# Nanobody substitutions against an Acaryochloris anti-sigma factor antagonist

The target is an anti-sigma factor antagonist from Acaryochloris, or possibly one domain of it.

Target sequence: MSYVVFQPADLIDGISTSELRTEVNDALADGVKTILIDLKDVTFMNSSAIGALVATLKSVRGEGGTLSLCSLSDQVRLIFELTKMDRIFDIYGDCREFMQKNSISAS

Starting nanobody binder, numbered sequentially: QLQLVESGGGLVQAGGSLRLSCTASGSARKMGWFRQGPGKEREFVAVIFRGYGGAYYVDSVKGRFTISRDNAKNTLYLQMNSLKSEDTAVYYCAAEEGVADEDYYWGKGTRVTVSS

Predicted structure:
Amino acid sequence: MSYVVFQPADLIDGISTSELRTEVNDALADGVKTILIDLKDVTFMNSSAIGALVATLKSVRGEGGTLSLCSLSDQVRLIFELTKMDRIFDIYGDCREFMQKNSISAS
Amino acid sequence: QLQLVESGGGLVQAGGSLRLSCTASGSARKMGWFRQGPGKEREFVAVIFRGYGGAYYVDSVKGRFTISRDNAKNTLYLQMNSLKSEDTAVYYCAAEEGVADEDYYWGKGTRVTVSS
Repeated sequence: MSYVVFQPADLIDGISTSELRTEVNDALADGVKTILIDLKDVTFMNSSAIGALVATLKSVRGEGGTLSLCSLSDQVRLIFELTKMDRIFDIYGDCREFMQKNSISAS
Repeated sequence: QLQLVESGGGLVQAGGSLRLSCTASGSARKMGWFRQGPGKEREFVAVIFRGYGGAYYVDSVKGRFTISRDNAKNTLYLQMNSLKSEDTAVYYCAAEEGVADEDYYWGKGTRVTVSS
């Protein structure tokens, strides 16, 4: 199964999140259907960044793909719970858990 | 105009390793490697994005090849391990400059020959 893992260093606002969306859309155009965003280096996201990430999810789903998140810090997880984004996104503890639950062999 | 110069090709025994390099004249949003074997059409090998490290590969090279880039040097790498005779090809560096555009800039290629 073809998949890609992005590991952004910073998703503070909508601008940085829109740059990530551009790369995700390029991967979709190349035929990659499974997208994982590893948030281990992301310590904070504002509401516009979360909104841009939701737009990215919708774009991925519109192309028949899946977008999942992993490695949320406590701060980001709280924001997601308060805004109900944990109900929208498939969230895993880390990339290894994602691979195991999706039957993907680690390379 | 973005210019790409490959290096690192050569003759290697099956099971061996080579590291290809490609230096770009400027920053590129998306860089990758393609190859053209004898009598075959050019095929995708691997690609890597500038910003967030996303990389993916053709199935036949997964676990054997690793793509990487040094954005400060505008340099793309392909580490090729456990080489097989079917990896024999001219390897081309490709890049998309700054727009999610269909057109790649291409290098002139570097020849890799894997002998048994």

All structures and changes in binding here come from computation, not experiment.

## Trial 1

Q: What does F49->Y do to the binder?

A: Predicted binding is reduced, so the starting design remains the reference, the best so far. Binder F49 lies against target F6, E23, D26 and A27. Tyrosine adds only a hydroxyl, which may suit this spot poorly, but the variant's placement is too uncertain to tell.

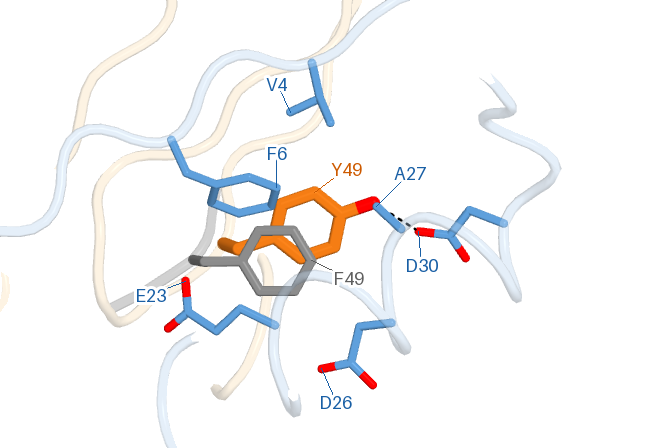
Binder F49->Y, with the old side chain gray, the new one orange, and target residues including F6, E23, D26 and A27 blue. Here and below, any dashes link polar atoms that lie close in one sampled model; the text counts only contacts that most of the models share.

## Trial 2

Q: How does the binder respond to G53->F?

A: It scores below the reference. Binder G53 only grazes target V5, and the variant has no reliably modelled position. A large ring may not fit here.

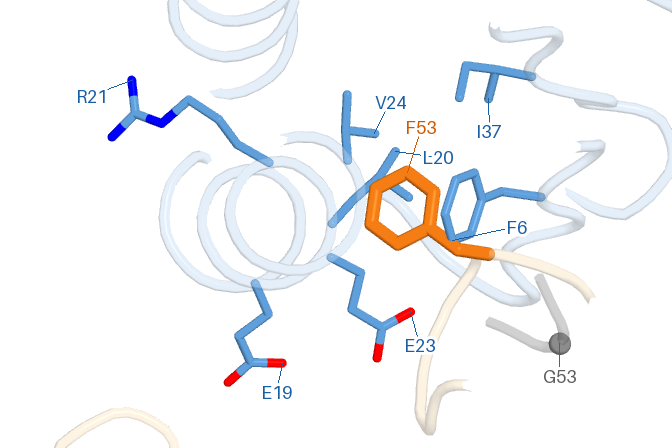
Binder G53->F, overlaid on the reference pose near target F6, L20, E23 and V24.

## Trial 3

Q: What if Y52->D gives the binder an acid in place of a ring?

A: This is expected to hurt. Binder Y52 touches target F6, P8, E19 and L20 and hydrogen-bonds with Q7, S16 and E23. Aspartate's contacts are uncertain, but its charge is probably unwelcome beside target E19 and E23.

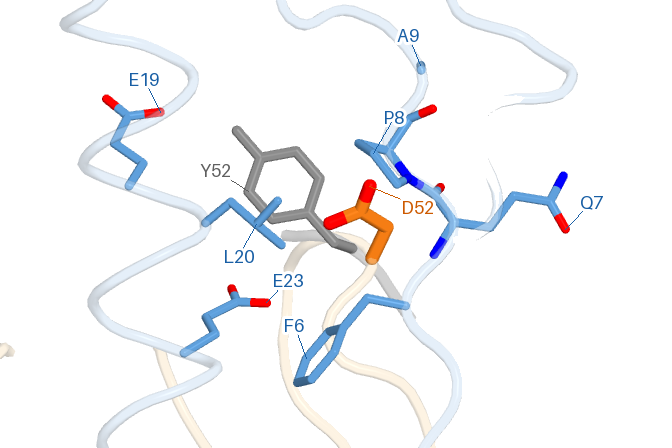
Binder Y52->D, overlaid on the reference pose near target F6, P8, E19 and E23.

## Trial 4

Q: Does swapping positive side chains with R29->K matter?

A: Predicted binding is essentially unchanged, and the reference keeps R29. Both binder residues form a salt bridge with target D26, suggesting that either charged group serves.

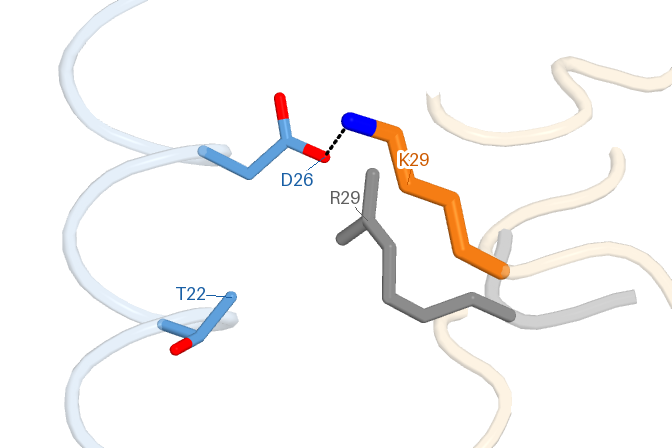
Binder R29->K beside target T22 and D26.

## Trial 5

Q: What comes of enlarging a binder side chain with A55->W?

A: The substitution is predicted to impair binding and is dropped. Binder A55 makes only glancing contact with target V4. Tryptophan may be too bulky, though there is no dependable model of its contacts.

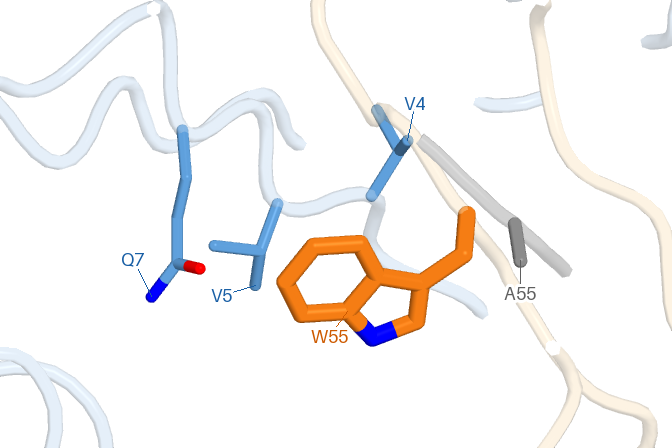
Binder A55->W near target V4, V5 and Q7.

## Trial 6

Q: What happens when G51->F adds a ring to the binder?

A: Predicted binding is improved, and this variant becomes the reference. Binder G51 offers just a backbone hydrogen bond to target E23. F51 keeps it and rests against target E19 and E23, while binder R50 gains its own backbone bond to E23. The ring plausibly helps by covering the carbon stretches of these glutamates.

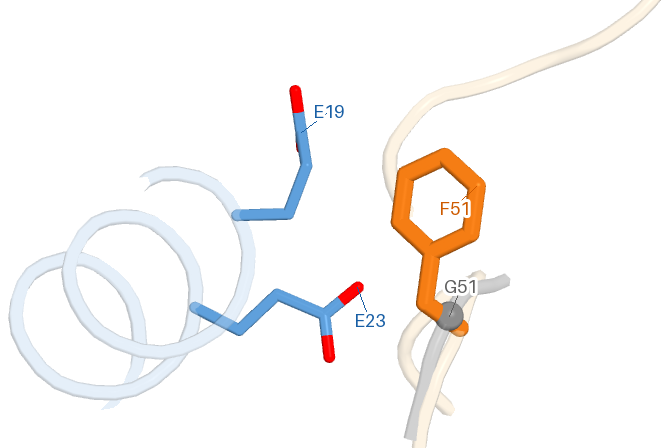
Binder G51->F with target E19 and E23.

## Trial 7

Q: How does G53->V fare in the binder?

A: It scores far below the reference. Glycine's faint contact with target V5 gives way to a complex that cannot be modelled reliably. Since phenylalanine also hurts, this position may need glycine's small size or backbone freedom.

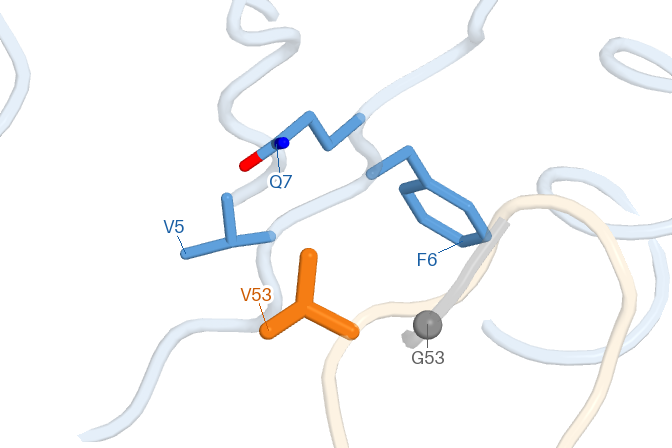
Binder G53->V alongside target V5, F6 and Q7.

## Trial 8

Q: What is the effect of Y56->N, a smaller polar side chain?

A: Predicted binding is sharply reduced. Binder Y56 hydrogen-bonds to target D30 and leans on D30 and V32. Asparagine may be too short to do the same, although its placement is unresolved.

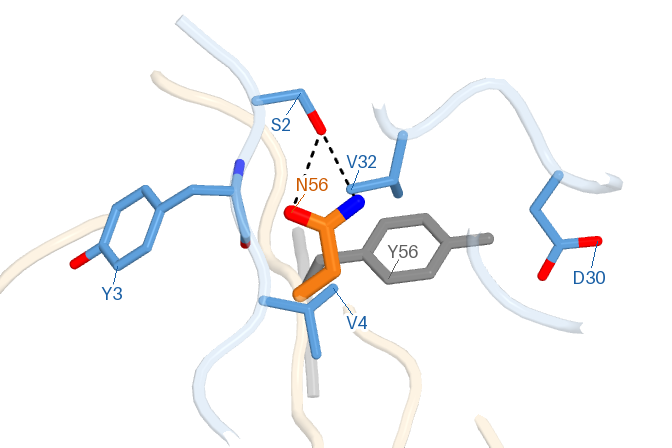
Binder Y56->N near target V4, D30 and V32.

## Trial 9

Q: And a positive charge at the same binder position, Y56->R?

A: This is expected to hurt badly. Arginine could in principle pair with target D30, yet no trustworthy arrangement emerges. Charge alone apparently cannot replace tyrosine's fit against target D30 and V32.

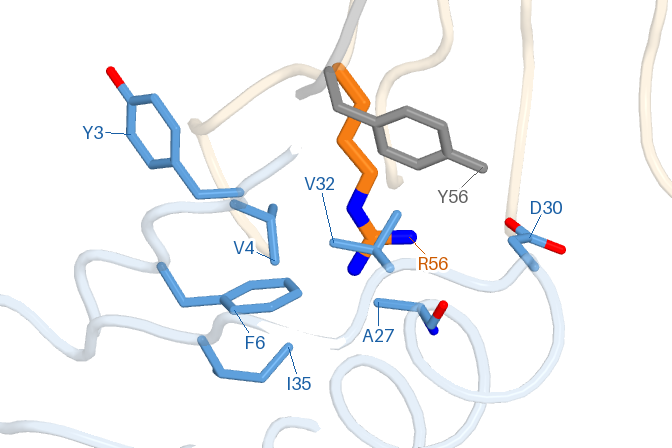
Binder Y56->R, overlaid on the reference pose near target V4, A27, D30 and V32.

## Trial 10

Q: What about a hydrophobic side chain there, Y56->L?

A: It too scores far below the reference, so binder Y56 stays. Leucine's side chain cannot hydrogen-bond to target D30, and where it would sit is unclear. Together, these replacements suggest that the site favors a ring and a hydroxyl in combination.

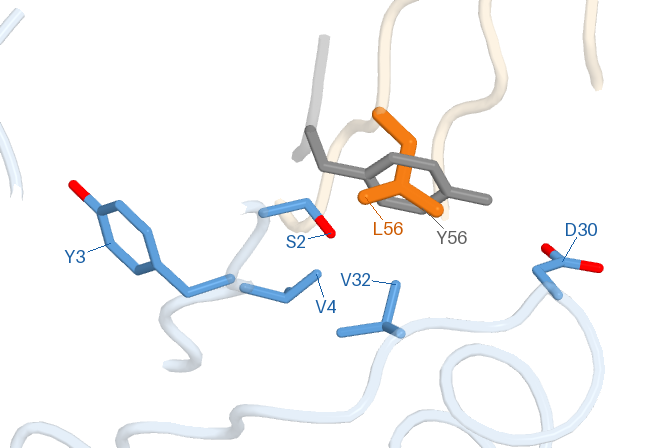
Binder Y56->L near target V4, D30 and V32.

## Trial 11

Q: What does shortening a binder side chain with Y52->T do?

A: Predicted binding is greatly improved, making this the new reference. Like tyrosine, binder T52 touches target F6 and P8 and bonds backbone to backbone with Q7. It gives up target S16, E19 and L20, but fits against Q7 and E23 and hydrogen-bonds to E23 through both backbone and side chain.

Nearby, binder F51 trades its packing against target E23 for P8 and S16, binder R29 reaches target T22, and binder R50 loses its bond to E23. The gain may reflect both threonine's hydroxyl and the room left for F51.

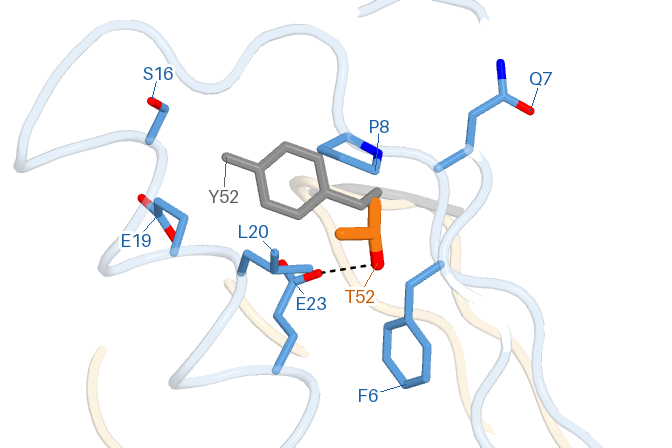
Binder Y52->T among target F6, Q7, P8, S16 and E23.

## Trial 12

Q: How does the longer, flexible side chain of T52->M compare?

A: It is predicted to impair binding severely. Binder M52 keeps most of threonine's contacts and adds target L20, but loses the side-chain hydrogen bond to E23. Binder F51 returns to target E23, leaving P8, S16 and L20. The missing bond and the shifted ring could both contribute.

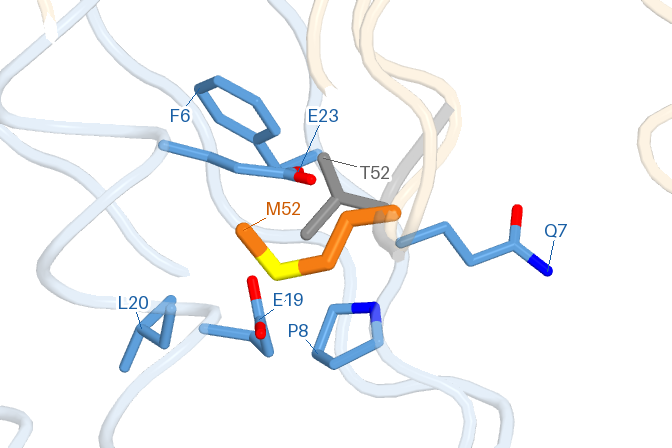
Binder T52->M among target F6, Q7, P8, L20 and E23.

## Trial 13

Q: What follows from reversing a binder charge with E96->K?

A: The variant scores above the reference and replaces it. Binder E96 sits near target D26, putting two negative charges together. K96 makes no lasting contact with the target, so the benefit probably comes from relieving repulsion.

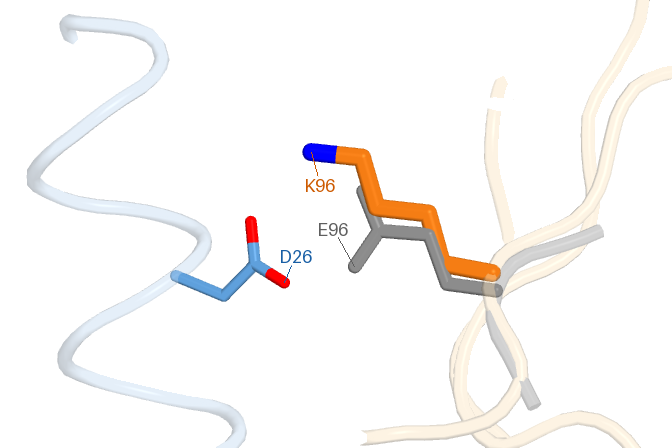
Binder E96->K with target D26.

## Trial 14

Q: How does F49->Y behave in the current reference?

A: Predicted binding is strongly reduced, and F49 is retained. Binder Y49 still meets target F6, E23 and D26, but exchanges packing against A27 for a hydrogen bond to its backbone. Binder K30 and T52 lose their packing against target D26 and Q7, respectively, and binder K62 moves its hydrogen bond from target S2 to the M1 backbone. Accommodating the hydroxyl seems to cost more than the new bond returns.

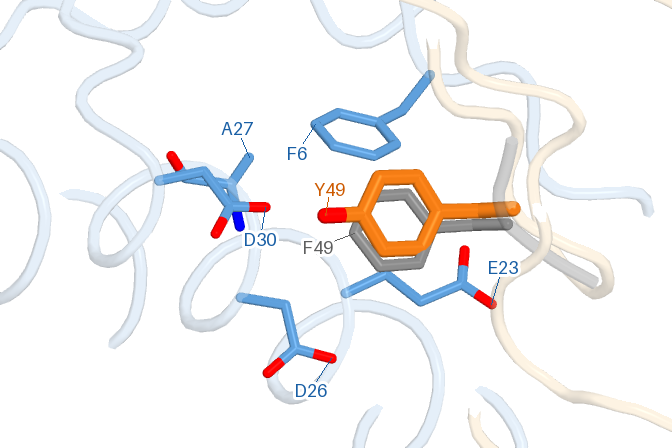
Binder F49->Y beside target F6, E23, D26, A27 and D30.

## Trial 15

Q: What does a polar ring, T52->H, do for the binder?

A: It is expected to hurt, so threonine stays. Binder H52 preserves the backbone bonds to target Q7 and E23, but packs against L20 instead of Q7 and lacks the side-chain bond to E23. Binder F51 slips from target P8 and S16 to E23, and binder R29 leaves target T22. As with methionine, a larger residue appears to unsettle its neighbor.

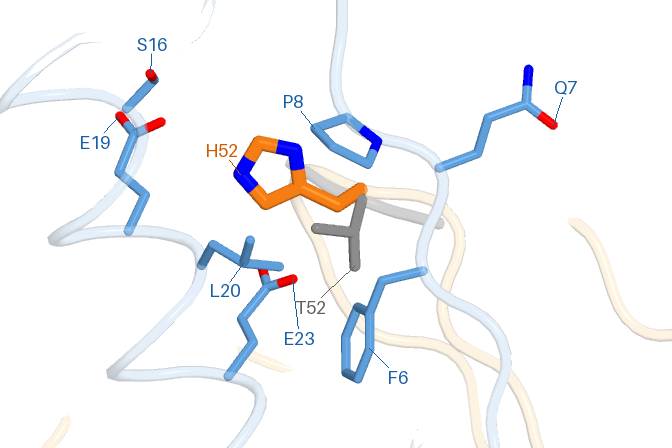
Binder T52->H among target F6, Q7, P8, L20 and E23.

## Trial 16

Q: Does adding a methyl group with G54->A make a difference?

A: Predicted binding is about the same, and the reference keeps glycine. Binder G54 brushes target V4, V5 and F6, while alanine settles against F6 with no evident benefit.

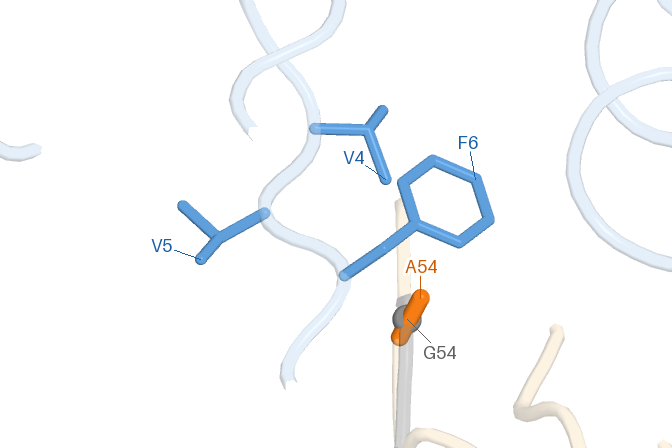
Binder G54->A alongside target V4, V5 and F6.

## What this target wants from a binder

The best design carries G51->F, Y52->T and E96->K. It scores far above the start, and its interface is predicted with confidence.

Final sequence: QLQLVESGGGLVQAGGSLRLSCTASGSARKMGWFRQGPGKEREFVAVIFRFTGGAYYVDSVKGRFTISRDNAKNTLYLQMNSLKSEDTAVYYCAAKEGVADEDYYWGKGTRVTVSS

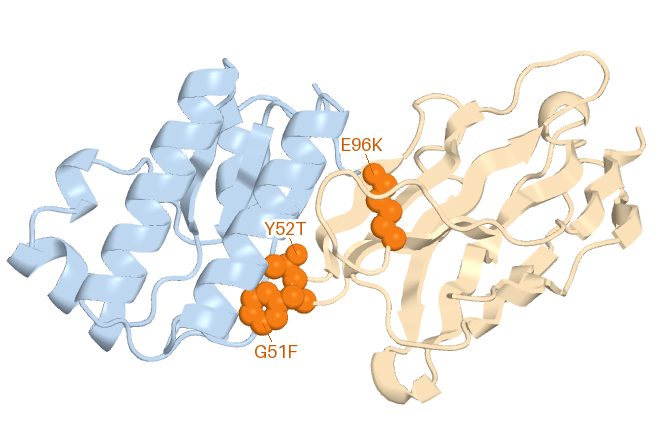
The whole final complex, with the target pale blue, the binder pale orange and side chains that differ from the start as orange spheres.

The predictions favor aromatic side chains at three binder positions. F49 covers target F6 and the helix around E23, D26 and A27. F51 lies over target P8, S16, E19 and L20. Y56 spans target V4, A27 and V32 while hydrogen-bonding to D30. At binder position 52, they favor a compact threonine, which pairs its backbone with target Q7 and offers a hydroxyl to E23.

The target's acidic helix also appears to suit positive partners. Binder K30 forms salt bridges with target D26 and D30, and lysine is preferred to glutamate at binder position 96. Arginine and lysine score alike at binder position 29 in the starting design.

On the binder, the predictions argue against acids near that helix, a hydroxyl on F49, larger replacements for T52, added bulk at G53, tryptophan at position 55, and giving up Y56.